# Mutating a nanobody against a PTS EIIA 2 protein

The target is the EIIA 2 component of a phosphoenolpyruvate-dependent sugar PTS family porter from Coriobacteriales.

Target sequence: MNAMAEVLKRENVQIVDACQDWKDAVHVAVQPLVDQGYVTAGYIDGIISNAEEYGPYFVIAPELALLHARPEQGVIRRQLAVSVVRAGIVFKEGAQPVHLLVTLAATDPDGHIEAMRTLATMFSDPASIRAIIDAKTPDEIYELFTRDI

Starting nanobody, numbered sequentially along the chain: QVQLVESGGGVVQPGRSLRLSCAASGSISIKFSMGWYRQAPGKQRELVASIAVKGGKTNYADSVKGRFTISRDNSKNTMYLQMNSLKPEDTAVYYCYALALAIDEDGWGVLGLYWGQGTQVTVSS

Every structure and effect described here comes from computational prediction, and none has been measured.

1. What does G107N do to the starting nanobody, our first template? Gly107, in CDR3, only brushes the target's Pro109 and Ile113. Result: predicted affinity is lower. The nanobody can no longer be placed reliably, perhaps because the loop needs glycine's small size or backbone freedom here.

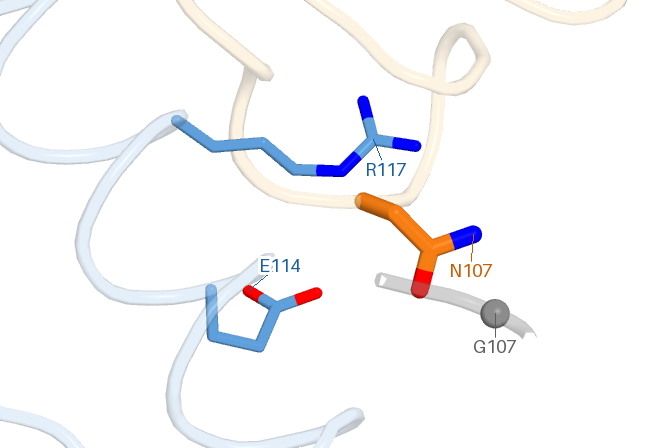
G107N is overlaid on the template's pose near target Glu114 and Arg117, with the old residue gray, the new one orange and target residues blue. Each close-up shows one of several predicted models, with close polar atoms joined by dashes; only those that persist from model to model count as bonds in the text.

2. How does F32Y/L113Q fare? Phe32 in CDR1 rests on target Arg117 and Ala120, while Leu113 in CDR3 grazes target Tyr57, Val59 and Ile60. Result: predicted affinity is about the same, so the template stays. Tyr32 keeps only Ala120, while Gln113 hydrogen-bonds to the target backbone at Val59 and Ile60. New hydrogen bonds also reach target Ser124 and Asp125, but binder Asp106 loses its salt bridge to target Arg70, so gains and losses may cancel.

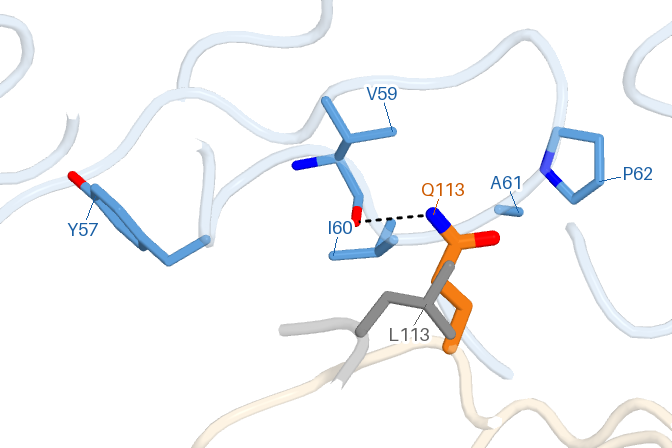
L113Q is shown beside target Tyr57, Val59, Ile60, Ala61 and Pro62.

3. What about L113M alone, at the same lightly engaged leucine? Result: there is little change in predicted affinity, and leucine stays. Met113 lies against target Ala61 and Pro62, and binder Leu47 reaches target Pro126. Binder Leu99 leaves target Ile60, however, which suggests another even trade.

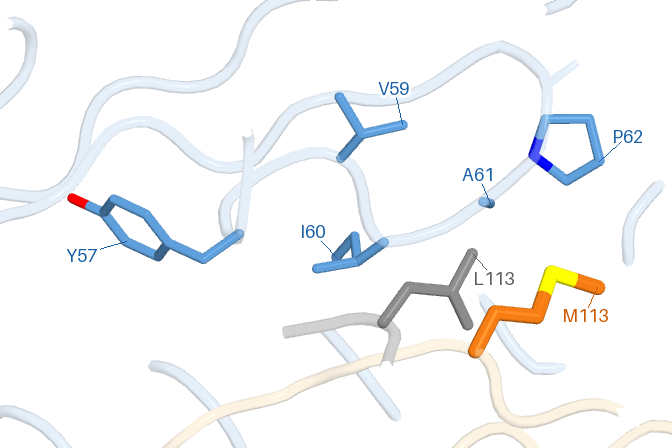
L113M appears with target Tyr57, Val59, Ile60, Ala61 and Pro62.

4. What happens with G109V? The backbone of Gly109 in CDR3 hydrogen-bonds to target His112. Result: this design has lower predicted affinity. Its binding position is uncertain, possibly because a branched side chain crowds the loop's close approach to the target helix.

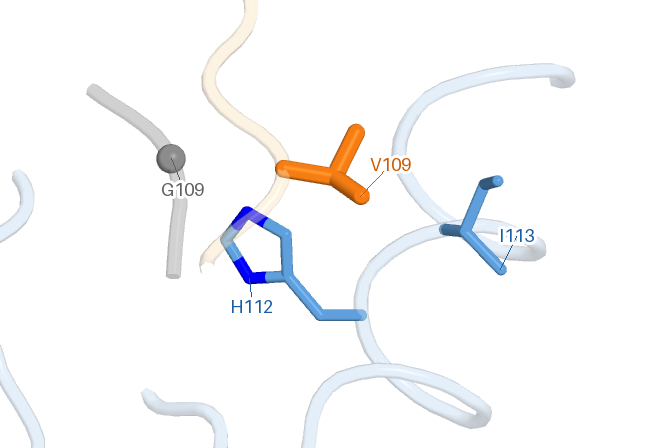
G109V is drawn next to target His112 and Ile113.

5. How does CDR3 respond to D106T/G107A? Asp106 forms a salt bridge with target Arg70, and Gly107 skims target Pro109 and Ile113. Result: predicted affinity comes out lower. No dependable complex emerges, and either the missing charge or the replaced glycine could be responsible.

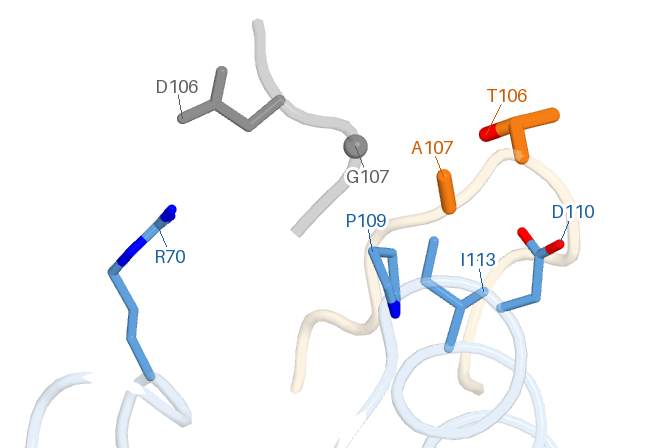
D106T/G107A is laid onto the template's pose beside target Arg70, Pro109, Asp110 and Ile113.

6. What is the effect of V110A? Val110 in CDR3 sits against target Tyr57. Result: predicted affinity holds roughly steady, and the template is unchanged. Ala110 makes only glancing contact with target His68, so valine's packing seems to contribute little.

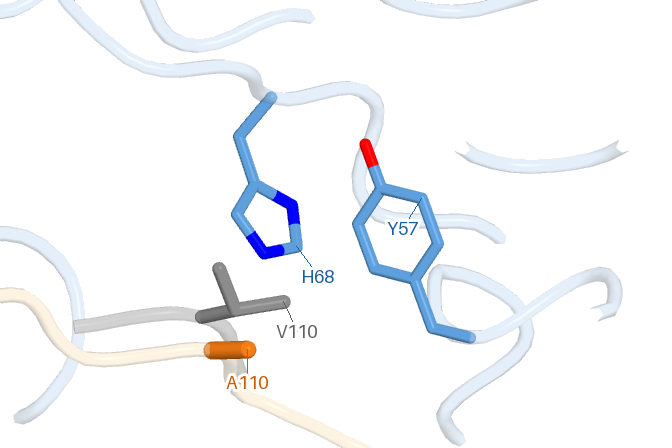
V110A is shown with target Tyr57 and His68.

7. Where does F32N/V110L lead? Phe32 contacts target Arg117 and Ala120, and Val110 contacts target Tyr57. Result: predicted affinity is lower than the template's. The modelled arrangement is unreliable. Losing the aromatic ring may weaken packing on the helix, or leucine may fit poorly, but the pair cannot separate these causes.

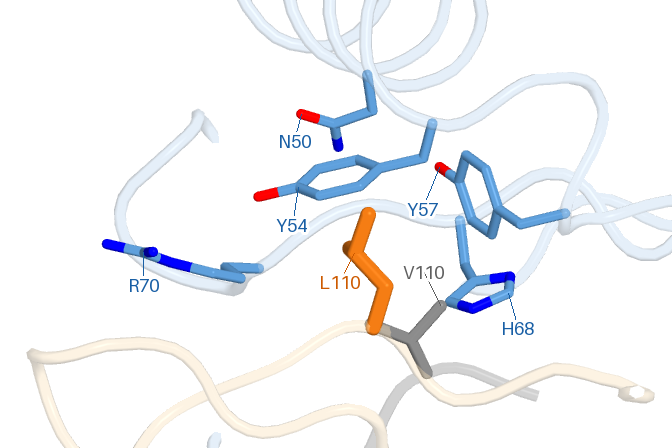
V110L appears among target Asn50, Tyr54, Tyr57, His68 and Arg70.

8. What comes of I103M/W108M in CDR3? Ile103 lightly touches target Ile113, while Trp108 nestles among target Arg70, Pro71, Ala106 through Pro109, and His112. Result: the pair gives lower predicted affinity. No convincing placement is found. Methionine probably cannot replace tryptophan's broad ring, although neither mutation is tested alone.

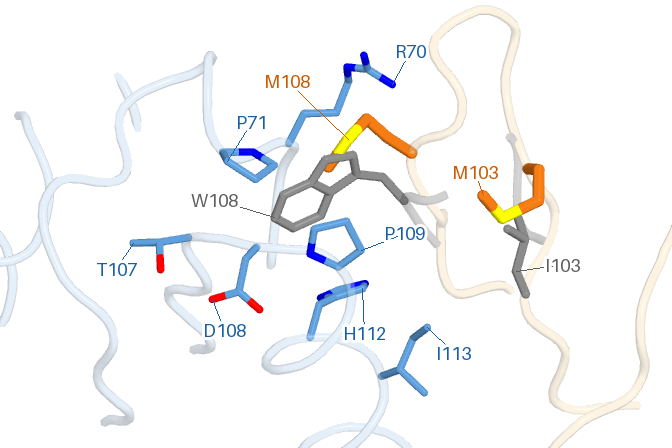
I103M/W108M is drawn with target residues including Arg70, Pro71, Pro109, His112 and Ile113.

9. How does G107L compare with the template? It replaces the glycine that brushes target Pro109 and Ile113. Result: predicted affinity is lower. Again the complex is poorly defined. Polar asparagine and hydrophobic leucine both fare worse here, which points toward a need for glycine itself.

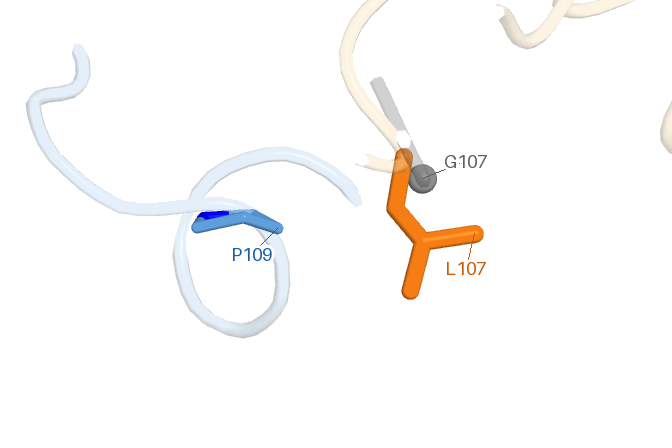
G107L is shown near target Pro109.

10. What does L111Q change? Leu111 in CDR3 leans on target Ile60 and Leu66, and its backbone hydrogen-bonds to target His68. Result: predicted affinity is similar, and leucine is retained. The variant cannot be positioned with confidence, so contacts do not explain the tie, and it is weak evidence that this hydrophobic patch accepts a polar residue.

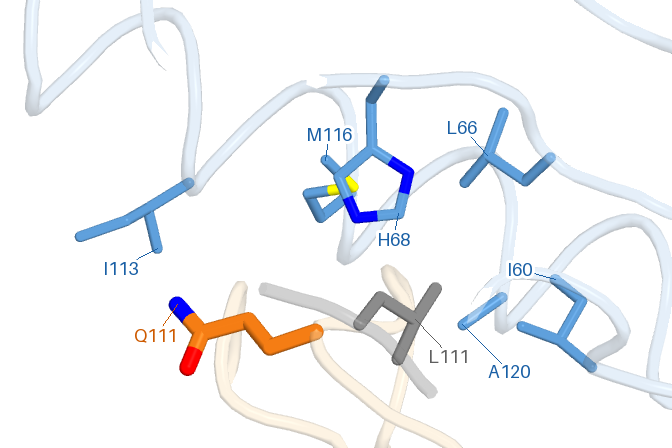
L111Q is overlaid on the template's pose among target Ile60, Leu66, His68, Ile113, Met116 and Ala120.

11. What follows from S33V/G112D? Ser33 in CDR1 has no consistent target contact, and Gly112 in CDR3 grazes target Tyr57 and Ile60. Result: predicted affinity is higher, and this design becomes the template. Val33 packs against target Ala120 and Ser124, and Asp112 against Tyr57. Binder Ile30, Phe32 and Leu47 gain contacts with target Ile113, Met116 and Pro126, respectively. Valine plausibly fills a small gap beside the helix, but the credit belongs to the pair.

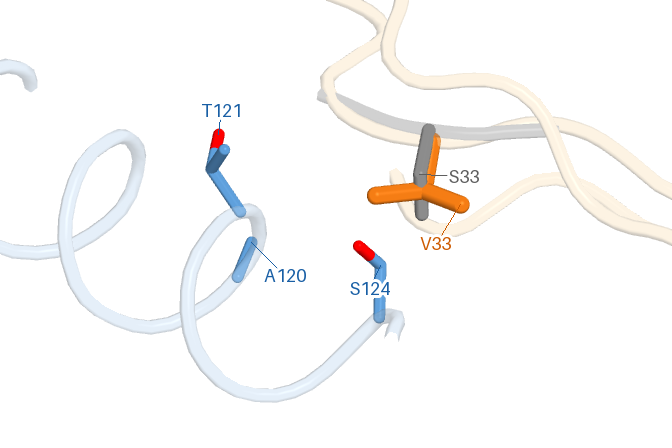
S33V is shown with target Ala120, Thr121 and Ser124, with the old binder laid onto the new pose.

12. How does K54D/N59S play out in CDR2? Lys54 lies against target Arg117, another positive charge. Asn59 hydrogen-bonds to the backbone of target Ser124 and touches target Asp125. Result: the design has higher predicted affinity, and both mutations join the template. Asp54 still contacts Arg117, and Ser59 hydrogen-bonds to Asp125. Relief of charge repulsion is a likely contributor, though it is not isolated.

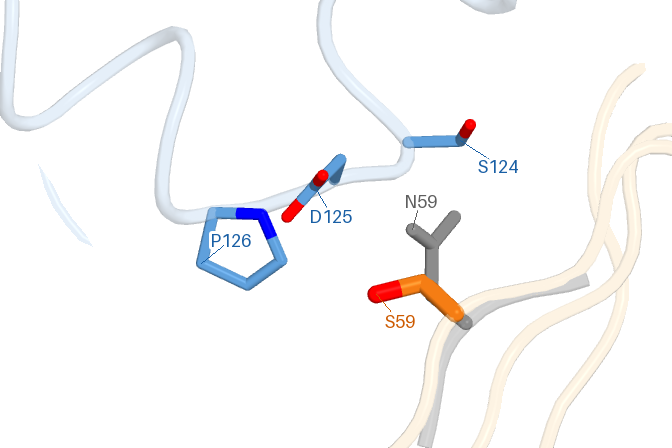
N59S appears beside target Ser124, Asp125 and Pro126.

13. What happens with D112Y? The recently introduced Asp112 rests against target Tyr57. Result: predicted affinity is much higher, making this the template. Surprisingly, Tyr112 only brushes Tyr57. Framework Gln44 and Arg45 now engage target Gln96, and binder Ser50 packs against target Ser124. Meanwhile, binder Ile30 and Asp54 lose packing contacts, and Ser59 loses its hydrogen bond. Tyrosine's own contacts do not explain the gain, which may reflect a shift in how the nanobody sits.

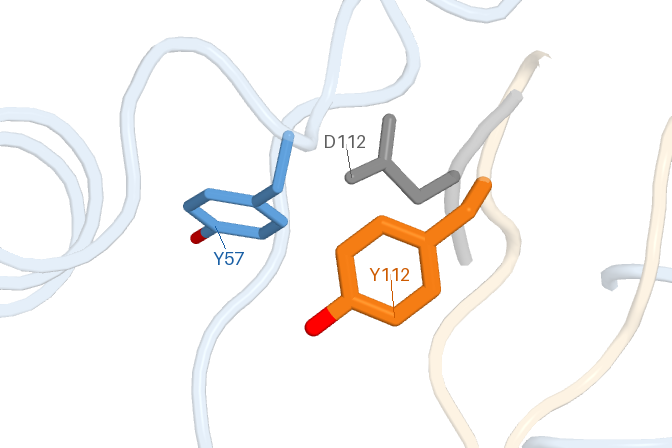
D112Y is drawn with target Tyr57.

14. What does S50D/S59G do in CDR2? Ser50 touches target Ser124 and hydrogen-bonds to its backbone, while Ser59 lies against target Asp125. Result: predicted affinity is much lower. No reliable binding position remains. Asp50 may be repelled by target Asp125, and glycine removes a contacting side chain, so either could matter.

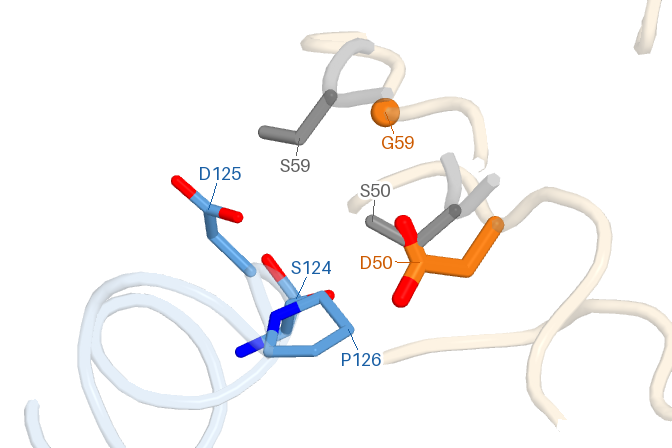
S50D/S59G is shown alongside target Ser124, Asp125 and Pro126.

15. How does I103V/E105D, which shortens two CDR3 side chains, fare? Ile103 now packs against target Ile113, and Glu105 has no regular partner. Result: predicted affinity barely moves, and neither mutation is kept. Val103 only skims Ile113 and Asp105 stays unengaged, suggesting that both positions are peripheral.

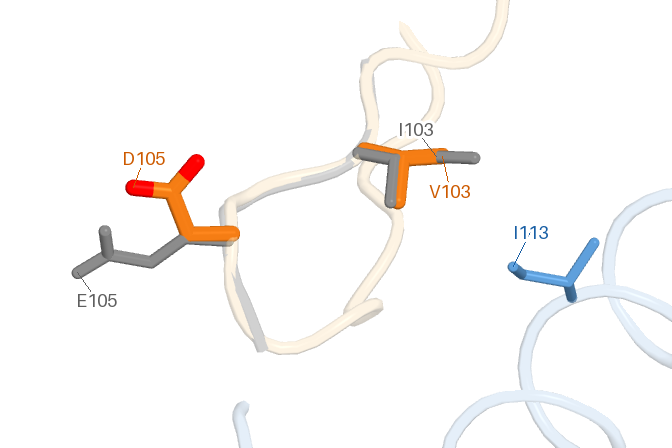
I103V/E105D appears with target Ile113.

16. What is the effect of V33F/G109L? Val33 sits against target Ala120 and Ser124, and Gly109 makes its backbone hydrogen bond to target His112. Result: the pair leaves predicted affinity far lower. Phe33 adds contact with target Thr121, and Leu109 keeps the hydrogen bond while touching target Ile113. However, binder Ser50, Ser59 and Ile103 lose their packing. The added bulk at either site may prop the surfaces apart.

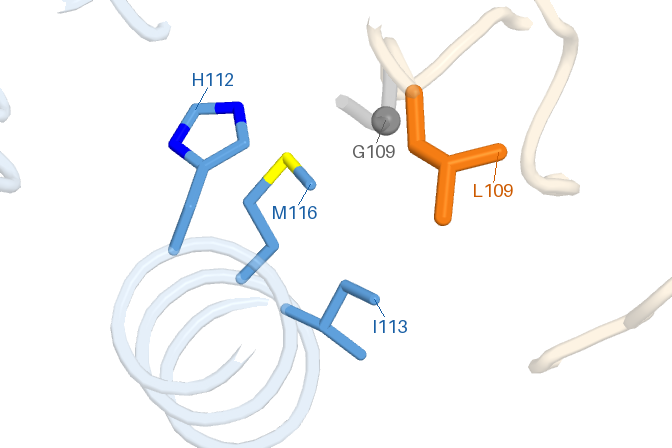
G109L is drawn beside target His112, Ile113 and Met116.

The best design overall is design 13, carrying S33V/K54D/N59S/G112Y. Its predicted affinity is much higher than the starting nanobody's, and its interface is modelled with confidence.

Final sequence: QVQLVESGGGVVQPGRSLRLSCAASGSISIKFVMGWYRQAPGKQRELVASIAVDGGKTSYADSVKGRFTISRDNSKNTMYLQMNSLKPEDTAVYYCYALALAIDEDGWGVLYLYWGQGTQVTVSS

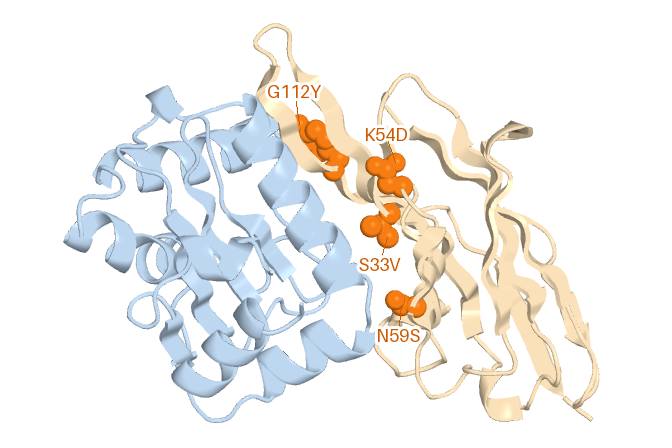
The whole final complex is shown with the target pale blue, the binder pale orange and the side chains that differ from the start as orange spheres.

What does this target want from a binder? The predictions favor a CDR3 that sets the broad ring of Trp108 among target Arg70, Pro71, Pro109 and His112, with acidic Asp104 and Asp106 pairing with Arg70. Binder leucines 99, 101, 111 and 113 cover hydrophobic surface around target Ile60, Ile113 and Met116, although several of these roles rest on modelled contacts alone. Tyrosine at binder position 112 gives the clearest gain from a single mutation, despite little direct contact.

Outside CDR3, the predictions favor aromatic Phe32 and compact Val33 against the target helix around Ala120. They also favor acidic Asp54, which forms a salt bridge with target Arg117 in the final model, and small polar Ser50 and Ser59 beside target Ser124 and Asp125. Framework residues extend the interface to target Pro62, Gln96 and Pro126.

The predictions argue against replacing binder Gly107 or Gly109. Paired mutations also caution against removing the rings at binder positions 32 and 108, neutralizing 106, enlarging Val33 or placing an acid at 50. Extra contacts at a mutated residue do not ensure higher predicted affinity, because the rest of the interface can shift in response.